A tyrosine on a helix of the YpoC-like domain-containing protein from Heyndrickxia ginsengihumi marks the site studied here, a mostly helical surface of aromatic and polar side chains. The binder is a nanobody, numbered sequentially along its chain rather than by an antibody scheme. Every structure and every effect on binding described below comes from computation, not experiment.

Target sequence: MEVMIPQSLQHPLFFSSSTIAVNFESKSLSARGYFPYEIQYEHHLSKETPWVKEHEEAYLSQYITYWQQLYHVLYQRFQKREKNVQHELIEGIAIFLSLLFWSNHKRVVLQDLSTEIAALETVPVNIEERLHYILQRPTSFSSFMQLTELIQEQQKHRARKLTIEKIKDQ

Starting nanobody: QVQLVESGGGLVQPGGRLRLSCAASGFTTSDVFTQWYRQSPGTERELVAAITSSGTSTDYGDSVKGRFTISRDNAKTTVYLEMNSLKPEDTATYYCSAMGEGLVYWGRGTQVTVSS

Structure prediction before any mutation:
């Protein structure tokens, strides 16, 4: 299926064209267009809203499971000095961006990313500098380690927020 | 319980050299990737160097490339940072960090001061 990438998601790391062929039923995040829920919502192809507080946990849990698979592949490839790491790192970056925005109850916006991140309430320490490093070096071993830490930090923020919400509901 | 213990910091004159060590313990496996960061007061932390558990891949920050060398002891879970041609700008707290089984851990740091 061919879809136009929304202006809000235009970013050269993920898309080389404004129209892409996607398979939303794929297990591969790249084949689903990296941000499949935002793309489908903008095109009225789905009513799924992972950025809504009551929905986030199920979708993020699936993404973290996929990240664990990518992490294992990346770890082995860096260990063996294999150079075919860019595809998995880019998918990992897409997972982190979804985790970052959805845990702040917002859809992913990549157009003017620095401004959008500055508006988020709950982010890892020094997020702009750390993410900038990774986006400029999507094949580097250091980017893999920093991405892993960013995901871990944002998950800790999520876990803390869930605990606080549970106390309030009691 | 995971512990990372840095050692080898100290005071040195410009142009001098130091060797930092990072000893890791408490991991369920010795298969961990290790990195060095540094931070000066009022600044953000900066990547210095990184190495895979096998030692086959390394990475360096632009400011230290060619002057610093990261290595590891194959018989131990100990990682070294050889620092040569030290400059006043290298003055910082140096932190060891290790990644294994999807988690990242930090040491408490060791101070390096480069001053005449």
């Amino acid at each position: 299926m061919e879809v136009m990438i929304p202006q809000s998601l235009q970013h050269p790391l993920f898309f080389s064209s404004s129209t892409i062929a996607v398979n939303f039923e794929s297990k591969s995040l790249s084949a689903r267009g990296y941000f499949p829920y935002e793309i489908q919502y903008e095109h009225h192809l789905s009513k799924e809203t992972p950025w809504v507080k009551e929905h986030e946990e199920a979708y993020l849990s699936q993404y973290i499971t996929y990240w664990q698979q990518l992490y294992h592949v990346l770890y082995q490839r860096f260990q063996k000095r294999e150079k075919n790491v860019q595809h998995e790192l880019i998918e990992g970056i897409a997972i982190f961006l979804s985790l970052l925005f959805w845990s702040n109850h917002k859809r992913v916006v990549l157009q003017d990313l620095s401004t959008e991140i500055a508006a988020l309430e709950t982010v890892p320490v020094n997020i702009e500098e750390r993410l900038h490093y990774i986006l400029q070096r999507p094949t580097s071993f250091s980017s893999f380690m920093q991405l892993t830490e960013l995901i871990q930090e944002q998950q800790k923020h999520r876990a803390r927020k869930l605990t606080i919400e549970k106390i309030k509901d009691q | 319980q995971v512990q990372l213990v840095e050692s080898g910091g100290g005071l040195v004159q410009p142009g001098g050299r130091l060797r930092l060590s990072c000893a890791a313990s408490g991991f369920t496996t010795s298969d961990v990737f290790t990195q060095w960061y540094r931070q000066s007061p009022g600044t953000e932390r900066e990547l210095v160097a990184a190495i895979t558990s096998s030692g086959t891949s390394t990475d360096y920050g632009d400011s230290v490339k060619g002057r610093f060398t990261i290595s590891r002891d194959n018989a131990k879970t100990t990682v070294y940072l050889e620092m040569n041609s030290l400059k006043p700008e290298d003055t910082a707290t140096y932190y060891c960090s290790a990644m294994g089984e999807g988690l990242v851990y930090w040491g408490r740091g060791t101070q390096v001061t480069v001053s005449s």

That tyrosine is the target's Y75, and in the starting model it meets the binder's CDR1 loop. CDR2 lies by the target's Q79, R81 and F141, while CDR3 reaches Y71, M145 and their neighbours. Each round alters the parent sequence, meaning the best design so far, and is compared with it.

## Round 1: position 58

Is T to I at position 58 likely to strengthen binding? Yes, the prediction improves, and I58 enters the parent sequence.

This CDR2 residue makes no lasting contact with the target as either threonine or isoleucine. Nearby, the binder's T56 loses its backbone hydrogen bond to the target's R81. The contacts do not explain the gain.

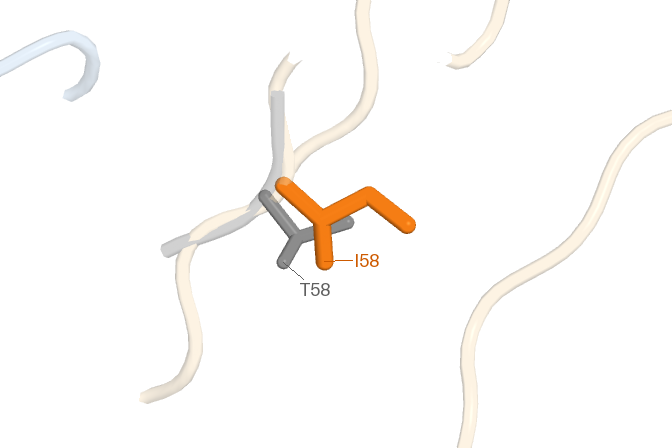
T to I at position 58, with no target residue near enough to draw; in the close-ups, old side chains are gray, new ones orange and target residues blue. Here and below, any dashes link polar atoms that lie close in one sampled model; only those that persist from model to model count as bonds in the text.

## Round 2: position 100

Is G to L at position 100 favourable or unfavourable for binding? It is predicted to be unfavourable, so glycine stays.

Either residue at this CDR3 position only grazes the target's Y71. The binder's L47 gains contact with the target's S142, but its V32 loses a backbone hydrogen bond to Y75. Leucine may restrict a loop that benefits from glycine's flexibility, while burying little in return.

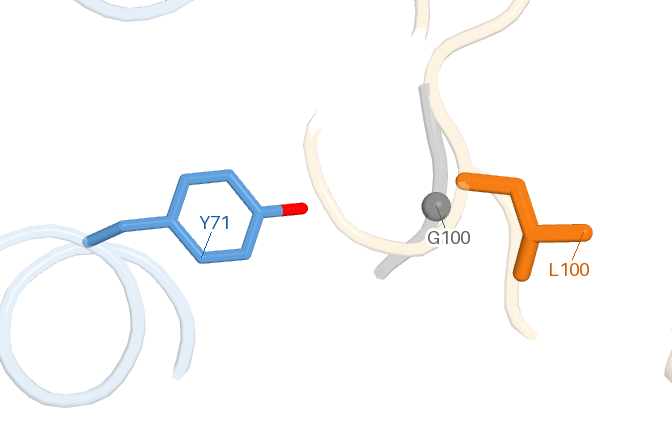
G to L at position 100, with the target's Y71.

## Round 3: positions 32, 100 and 101

After V to D at position 32, G to L at position 100 and E to N at position 101, does binding go down? Yes, predicted binding falls steeply, and the set is dropped.

In CDR1, V32 offers a backbone hydrogen bond to the target's Y75, whereas D32 bonds to Y71 and rests against both tyrosines. The binder's D31 loses its hold on Y75, although its Q35 and Y37 gain hydrogen bonds to the target's E149. Positions 100 and 101 still only brush Y71. L100 is already a setback alone, but the further loss cannot be assigned to one change.

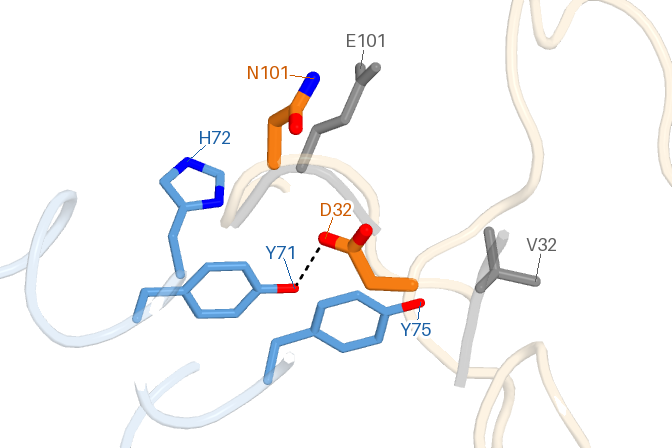
V to D at position 32 and E to N at position 101, with the target's Y71, H72 and Y75.

## Round 4: position 54

Does S to R at position 54 leave binding intact? Yes, it is essentially untouched in the prediction, and the parent sequence stands.

In CDR2, S54 hydrogen-bonds to the target's Q79 through both side chain and backbone. Arginine keeps the backbone bond and the packing but gives up the rest. Elsewhere, the binder's D62 forms a salt bridge with the target's R137, which may offset the loss.

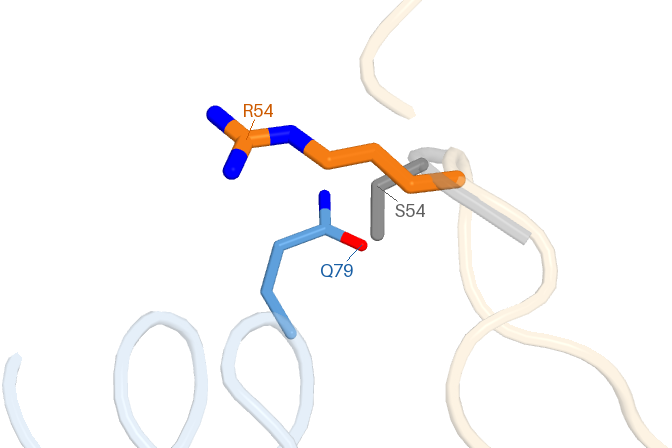
S to R at position 54, with the target's Q79.

## Round 5: position 59

Would W in place of D at position 59 make a better or a worse binder? A much worse one, the model suggests, so aspartate remains.

D59, in CDR2, lies against the target's F141 and hydrogen-bonds to S142. With tryptophan the nanobody takes a different pose, and W59 meets the target's Q76 and K80 instead. The large ring probably cannot fit where the short polar side chain sits.

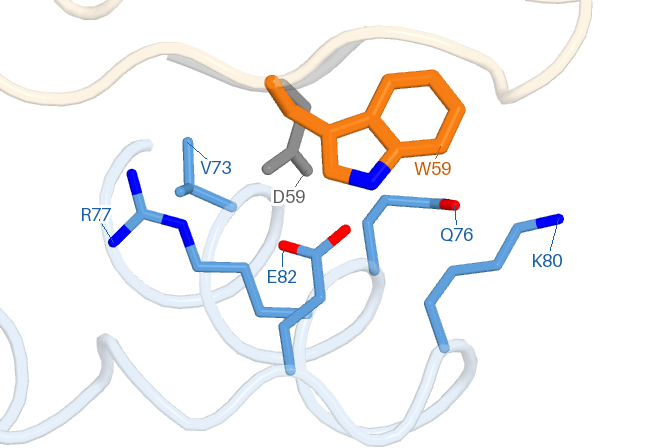
D to W at position 59, with the old binder laid onto the new pose and the target's V73, Q76, R77, K80 and E82 drawn.

## Round 6: position 34

Is T to N at position 34 likely to strengthen binding? No, it is probably neutral, and it is not kept.

Both small polar residues at this CDR1 position make only glancing contact with the target's M145, which may be why the swap matters little. The binder's S54 stops packing against Q79, at no clear cost.

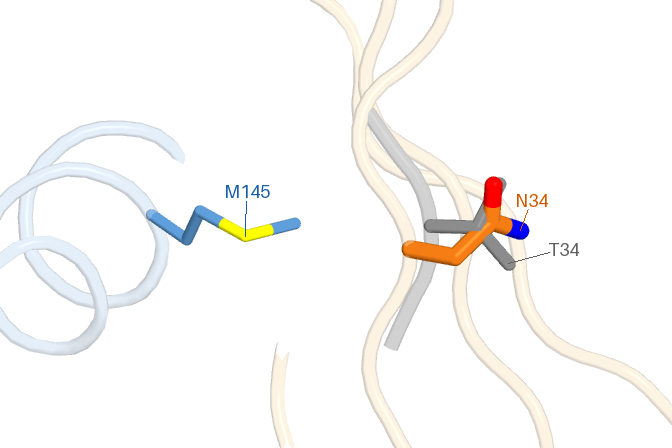
T to N at position 34, with the target's M145.

## Round 7: position 31

Is D to Y at position 31 favourable or unfavourable? Strongly unfavourable for predicted binding, so the parent sequence keeps D31.

This CDR1 aspartate hydrogen-bonds to the target's Y75 and Q79. Tyrosine retains the backbone bond and packing with Y75 but loses the side-chain bonds. The binder's S54 also lets go of Q79, while T56 regains its bond to R81. A bulky ring seems to disturb the polar network around Q79.

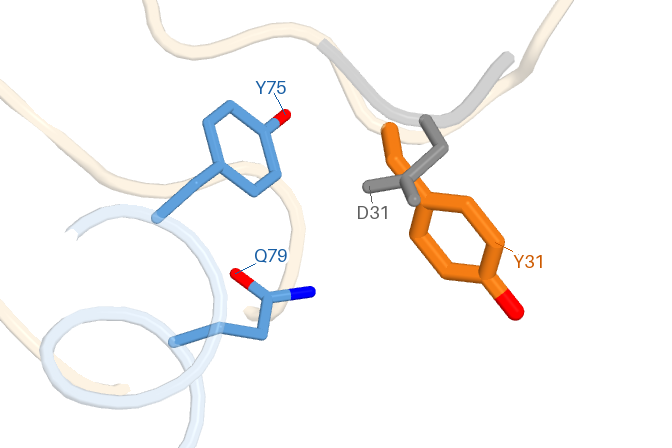
D to Y at position 31, with the target's Y75 and Q79.

## Round 8: positions 57, 101 and 102

With S to Y at position 57, E to N at position 101 and G to A at position 102, does binding go down? No, it is predicted to go up, and all three join the parent sequence.

In CDR2, S57 hydrogen-bonds to the backbone of the target's F78, whereas Y57 spreads against F78, Q79 and R81. In CDR3, A102 trades glycine's backbone bond to Y71 for packing against it, and N101 skims Q68, Y71 and H72. The binder's Q35 and M99 now reach the target's F141, and its Y37 reaches M145, though D31 loses its hydrogen bonds. Broader packing plausibly outweighs the lost bonds, but no single change can take the credit.

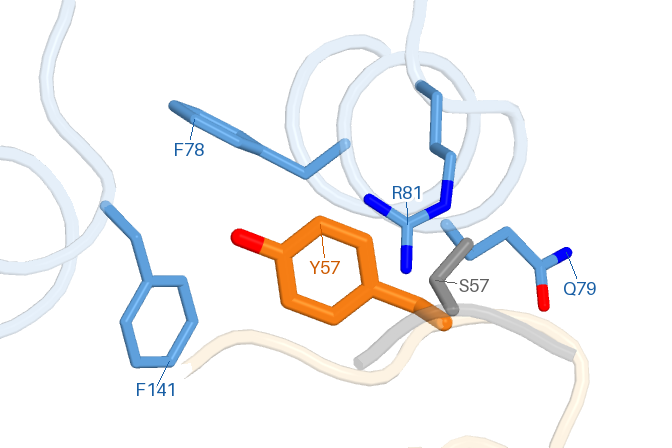
S to Y at position 57, with the old binder laid onto the new pose and the target's F78, Q79, R81 and F141 drawn.

## Round 9: position 30

Does S to I at position 30 leave binding intact? No, it is expected to impair binding, and serine stays.

S30, in CDR1, lightly touches the target's Y75, while isoleucine finds no stable partner. CDR2 gains contacts with Q79 and F141, but the binder's V104 comes away from M145. An exposed hydrophobic side chain may bring no benefit here, though the contacts give no clear cause.

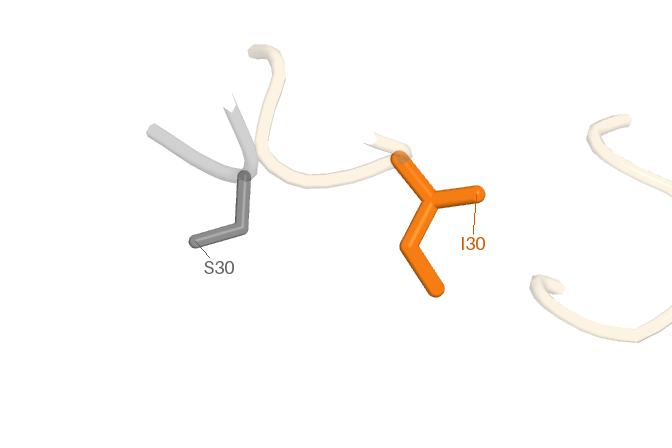
S to I at position 30, with the old binder laid onto the new pose and no target residue near enough to draw.

## Round 10: position 54

In the current parent sequence, would S to R at position 54 make a better or a worse binder? A worse one by prediction, so it is set aside.

S54 now only brushes the target's Q79. Arginine lies against Q79 and makes a backbone bond to it, but the binder's Y57 loses that same residue. The binder's Q35 and Y37 also leave F141 and M145, as F33 and T52 gain contacts in that patch. A change that is neutral in round 4 may now compete with the arrangement around Y57.

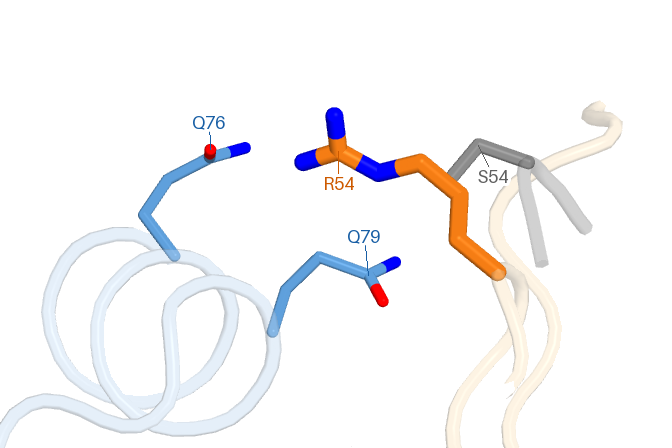
S to R at position 54, with the target's Q76 and Q79.

## Round 11: positions 31, 57 and 102

Are D to V at position 31, Y to N at position 57 and A to I at position 102 likely to strengthen binding? No, they probably weaken it greatly, and none is kept.

The variant cannot be placed reliably on the target. In the parent sequence, D31 rests against the target's Y75, Y57 covers F78, Q79 and R81, and A102 meets Y71. Losing a charge, removing a ring or crowding Y71 could each contribute.

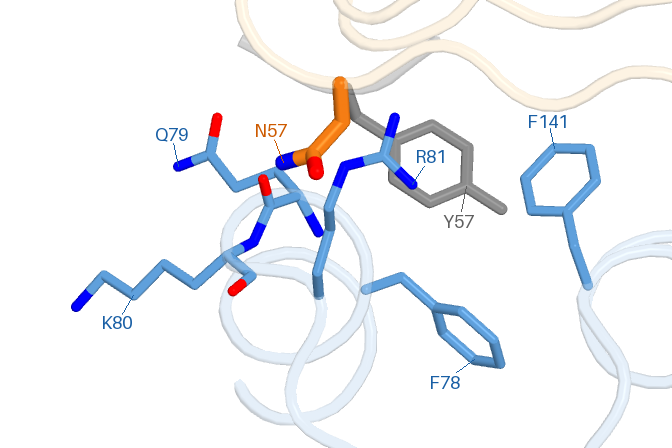
Y to N at position 57, with the variant laid onto the earlier design's pose and the target's F78, Q79, K80, R81 and F141 drawn.

## Round 12: positions 56, 58 and 97

Are T to S at position 56, I to D at position 58 and S to T at position 97 favourable together? No, they are computed to be unfavourable, and the parent sequence is unchanged.

Position 56 stays in light contact with the target's Q79 and R81. D58 keeps the backbone bond that I58 now makes to R81 and adds a salt bridge, while T97 in CDR3 sits more closely against M145. The binder's D31 and A102 gain hydrogen bonds too. These gains do not account for the result, a reminder that a new salt bridge is no guarantee of improvement.

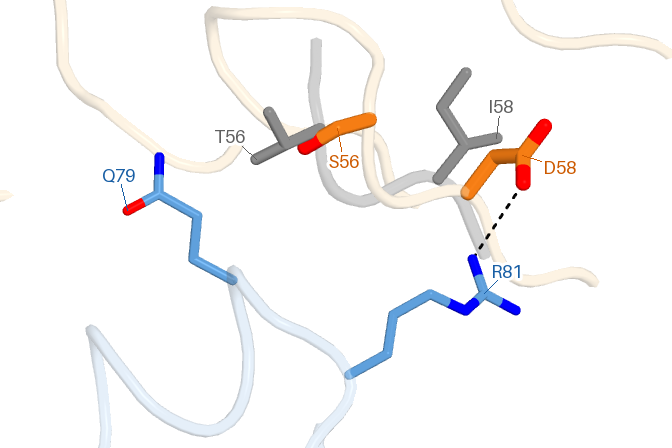
T to S at position 56 and I to D at position 58, with the target's Q79 and R81.

## Round 13: positions 31, 99 and 102

After D to Y at position 31, M to V at position 99 and A to L at position 102, does binding go down? Yes, sharply in the prediction, and the changes are discarded.

No dependable complex emerges. In the parent sequence, the long, flexible M99 of CDR3 reaches the target's Y71, F141, F144, M145 and T148, a span valine is unlikely to cover. Leucine may also crowd Y71. Yet Y31 alone is very damaging in round 7, so the cost of the other changes is unknown.

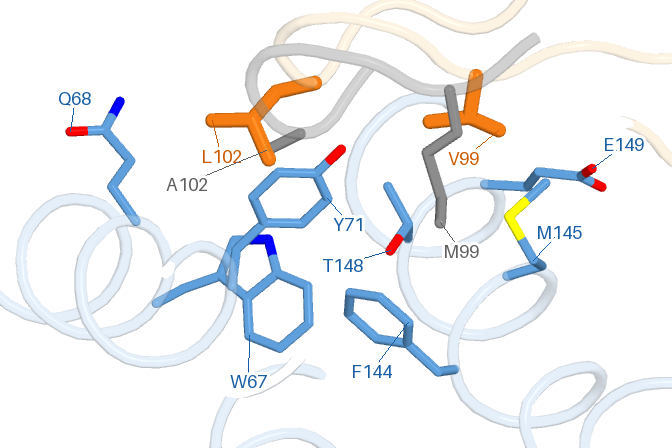
A to L at position 102 and M to V at position 99, with the target's W67, Q68, Y71, F144, M145, T148 and E149.

## Round 14: positions 30, 53 and 103

Do S to Y at position 30, S to D at position 53 and L to R at position 103 leave binding intact? No, modelled binding suffers, so all three are left behind.

In CDR2, D53 hydrogen-bonds to the target's Y75 and Q79, where serine only grazes Y75. However, Y30 makes no lasting contact, and R103 in CDR3 loosens leucine's contact with Q152. The binder's D31 swaps packing with Y75 for a backbone bond, and its Q35 and Y37 lose F141 and M145 while F33 gains F144 and M145. The new bonds apparently do not repay the disturbed packing.

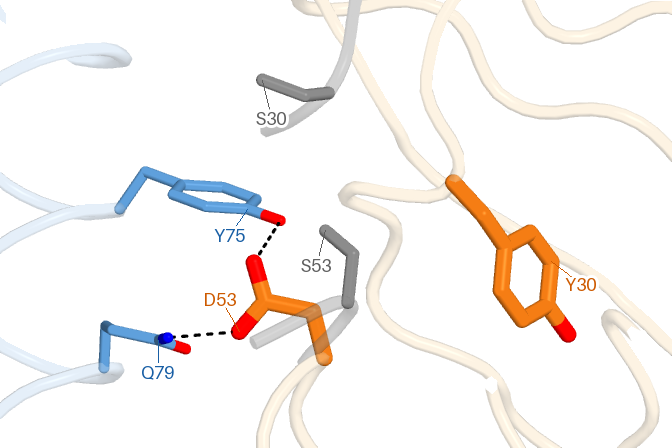
S to D at position 53 and S to Y at position 30, with the target's Y75 and Q79.

## Round 15: positions 31, 101 and 103

Would D to I at position 31, N to D at position 101 and L to N at position 103 make a better or a worse binder? A far worse one is predicted, and the parent sequence holds.

The model finds no trustworthy placement, so new contacts cannot be read. The changes replace the side chains that lie against the target's Y75 and Q152 and put a negative charge near Y71. Their effects cannot be separated.

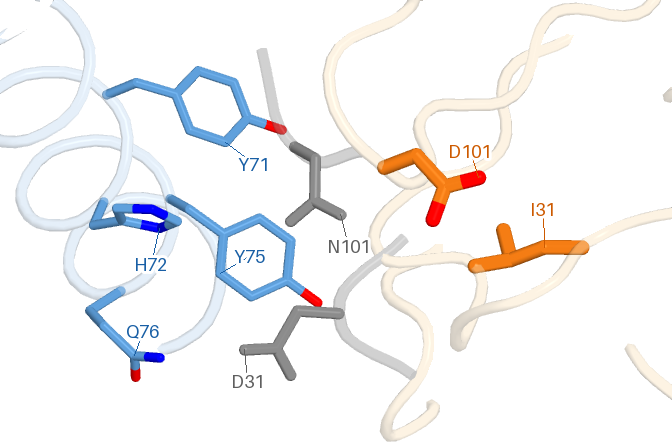
D to I at position 31 and N to D at position 101, with the variant laid onto the earlier design's pose and the target's Y71, H72, Y75 and Q76 drawn.

## Round 16: positions 32, 58 and 59

Are V to D at position 32, I to L at position 58 and D to S at position 59 likely to strengthen binding? No, they probably weaken it a great deal, and none is carried forward.

As in round 3, D32 bonds to the target's Y71 in place of valine's backbone bond to Y75, and the binder's D31 leaves Y75. F33 also loses the target's Q79, and M99 loses Y71. L58 gives up the backbone bond to R81, while position 59 has no firm contact before or after. The repeated pattern casts suspicion on D32, though it is never tested alone.

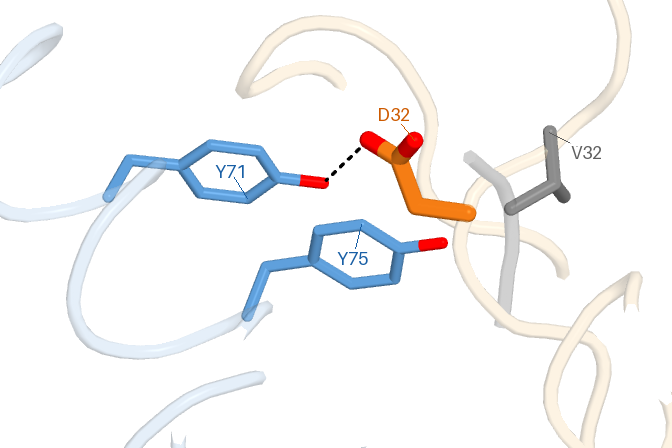
V to D at position 32, with the target's Y71 and Y75.

## Round 17: position 52

Is T to S at position 52 favourable or unfavourable? Favourable for predicted binding, and S52 becomes part of the parent sequence.

In CDR2, threonine presses against the target's Q79, while serine, a methyl group smaller, only skims it. The binder's T56 gains a hydrogen bond to the Q79 backbone, and Y57 trades R81 for F141. The smaller residue may let the loop settle so that the tyrosine meets an aromatic partner.

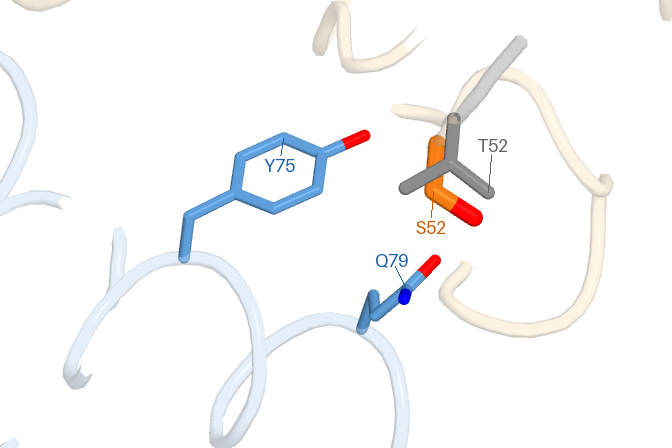
T to S at position 52, with the target's Y75 and Q79.

## Round 18: position 31

After D to P at position 31, does binding go down? Yes, the prediction drops, and aspartate is retained.

D31 lies against the target's Y75, whereas proline makes no sustained contact. Its rigid ring may reshape CDR1 and draw this position away from the tyrosine.

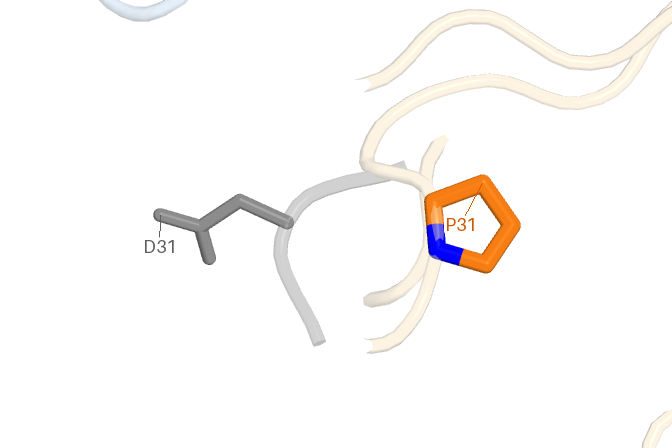
D to P at position 31, with the old binder laid onto the new pose and no target residue near enough to draw.

## The resulting design

The best design overall comes from round 17 and carries S52, Y57, I58, N101 and A102. Its predicted binding is far better than the start's, and its interface is modelled with confidence.

Final nanobody: QVQLVESGGGLVQPGGRLRLSCAASGFTTSDVFTQWYRQSPGTERELVAAISSSGTYIDYGDSVKGRFTISRDNAKTTVYLEMNSLKPEDTATYYCSAMGNALVYWGRGTQVTVSS

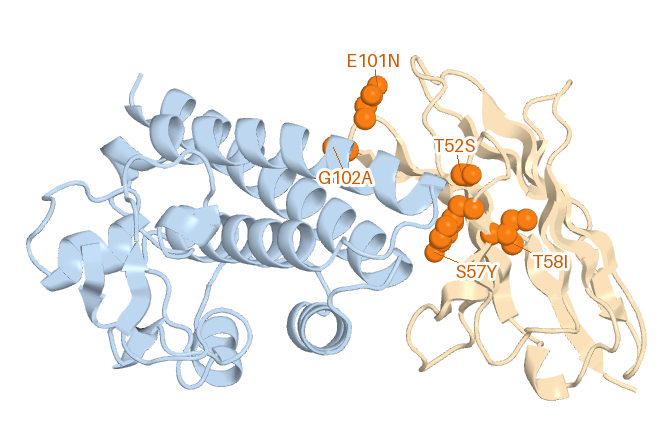
The whole final complex, with the target pale blue, the binder pale orange and the side chains that differ from the start as orange spheres.

## What does this target want from a binder?

The predictions favor broad aromatic and hydrophobic coverage. The binder's F33 and Y57 share the target's F78, Q79 and F141, and the long M99 spans Y71, F141, F144, M145 and T148. The binder's Q35, Y37, V104 and W106 surround M145, with hydrogen bonds from Y37 to S142, W106 to E149 and the V104 backbone to Q152. These roles come mostly from the modelled contacts, not from individual tests.

At the target's Y75, the predictions favor keeping D31 and V32, since every variant replacing either fares worse. In CDR2 they favor a small serine at position 52 and isoleucine at 58. In CDR3 they favor glycine over leucine at 100, with A102 against Y71 and L103 against Q152, though those last two are only changed in combination.

They disfavor large side chains at positions 30, 31 and 59, and arginine at 54 once Y57 is present. Added hydrogen bonds and salt bridges appear in several poorer designs, so each is best judged by what happens to the packing around it.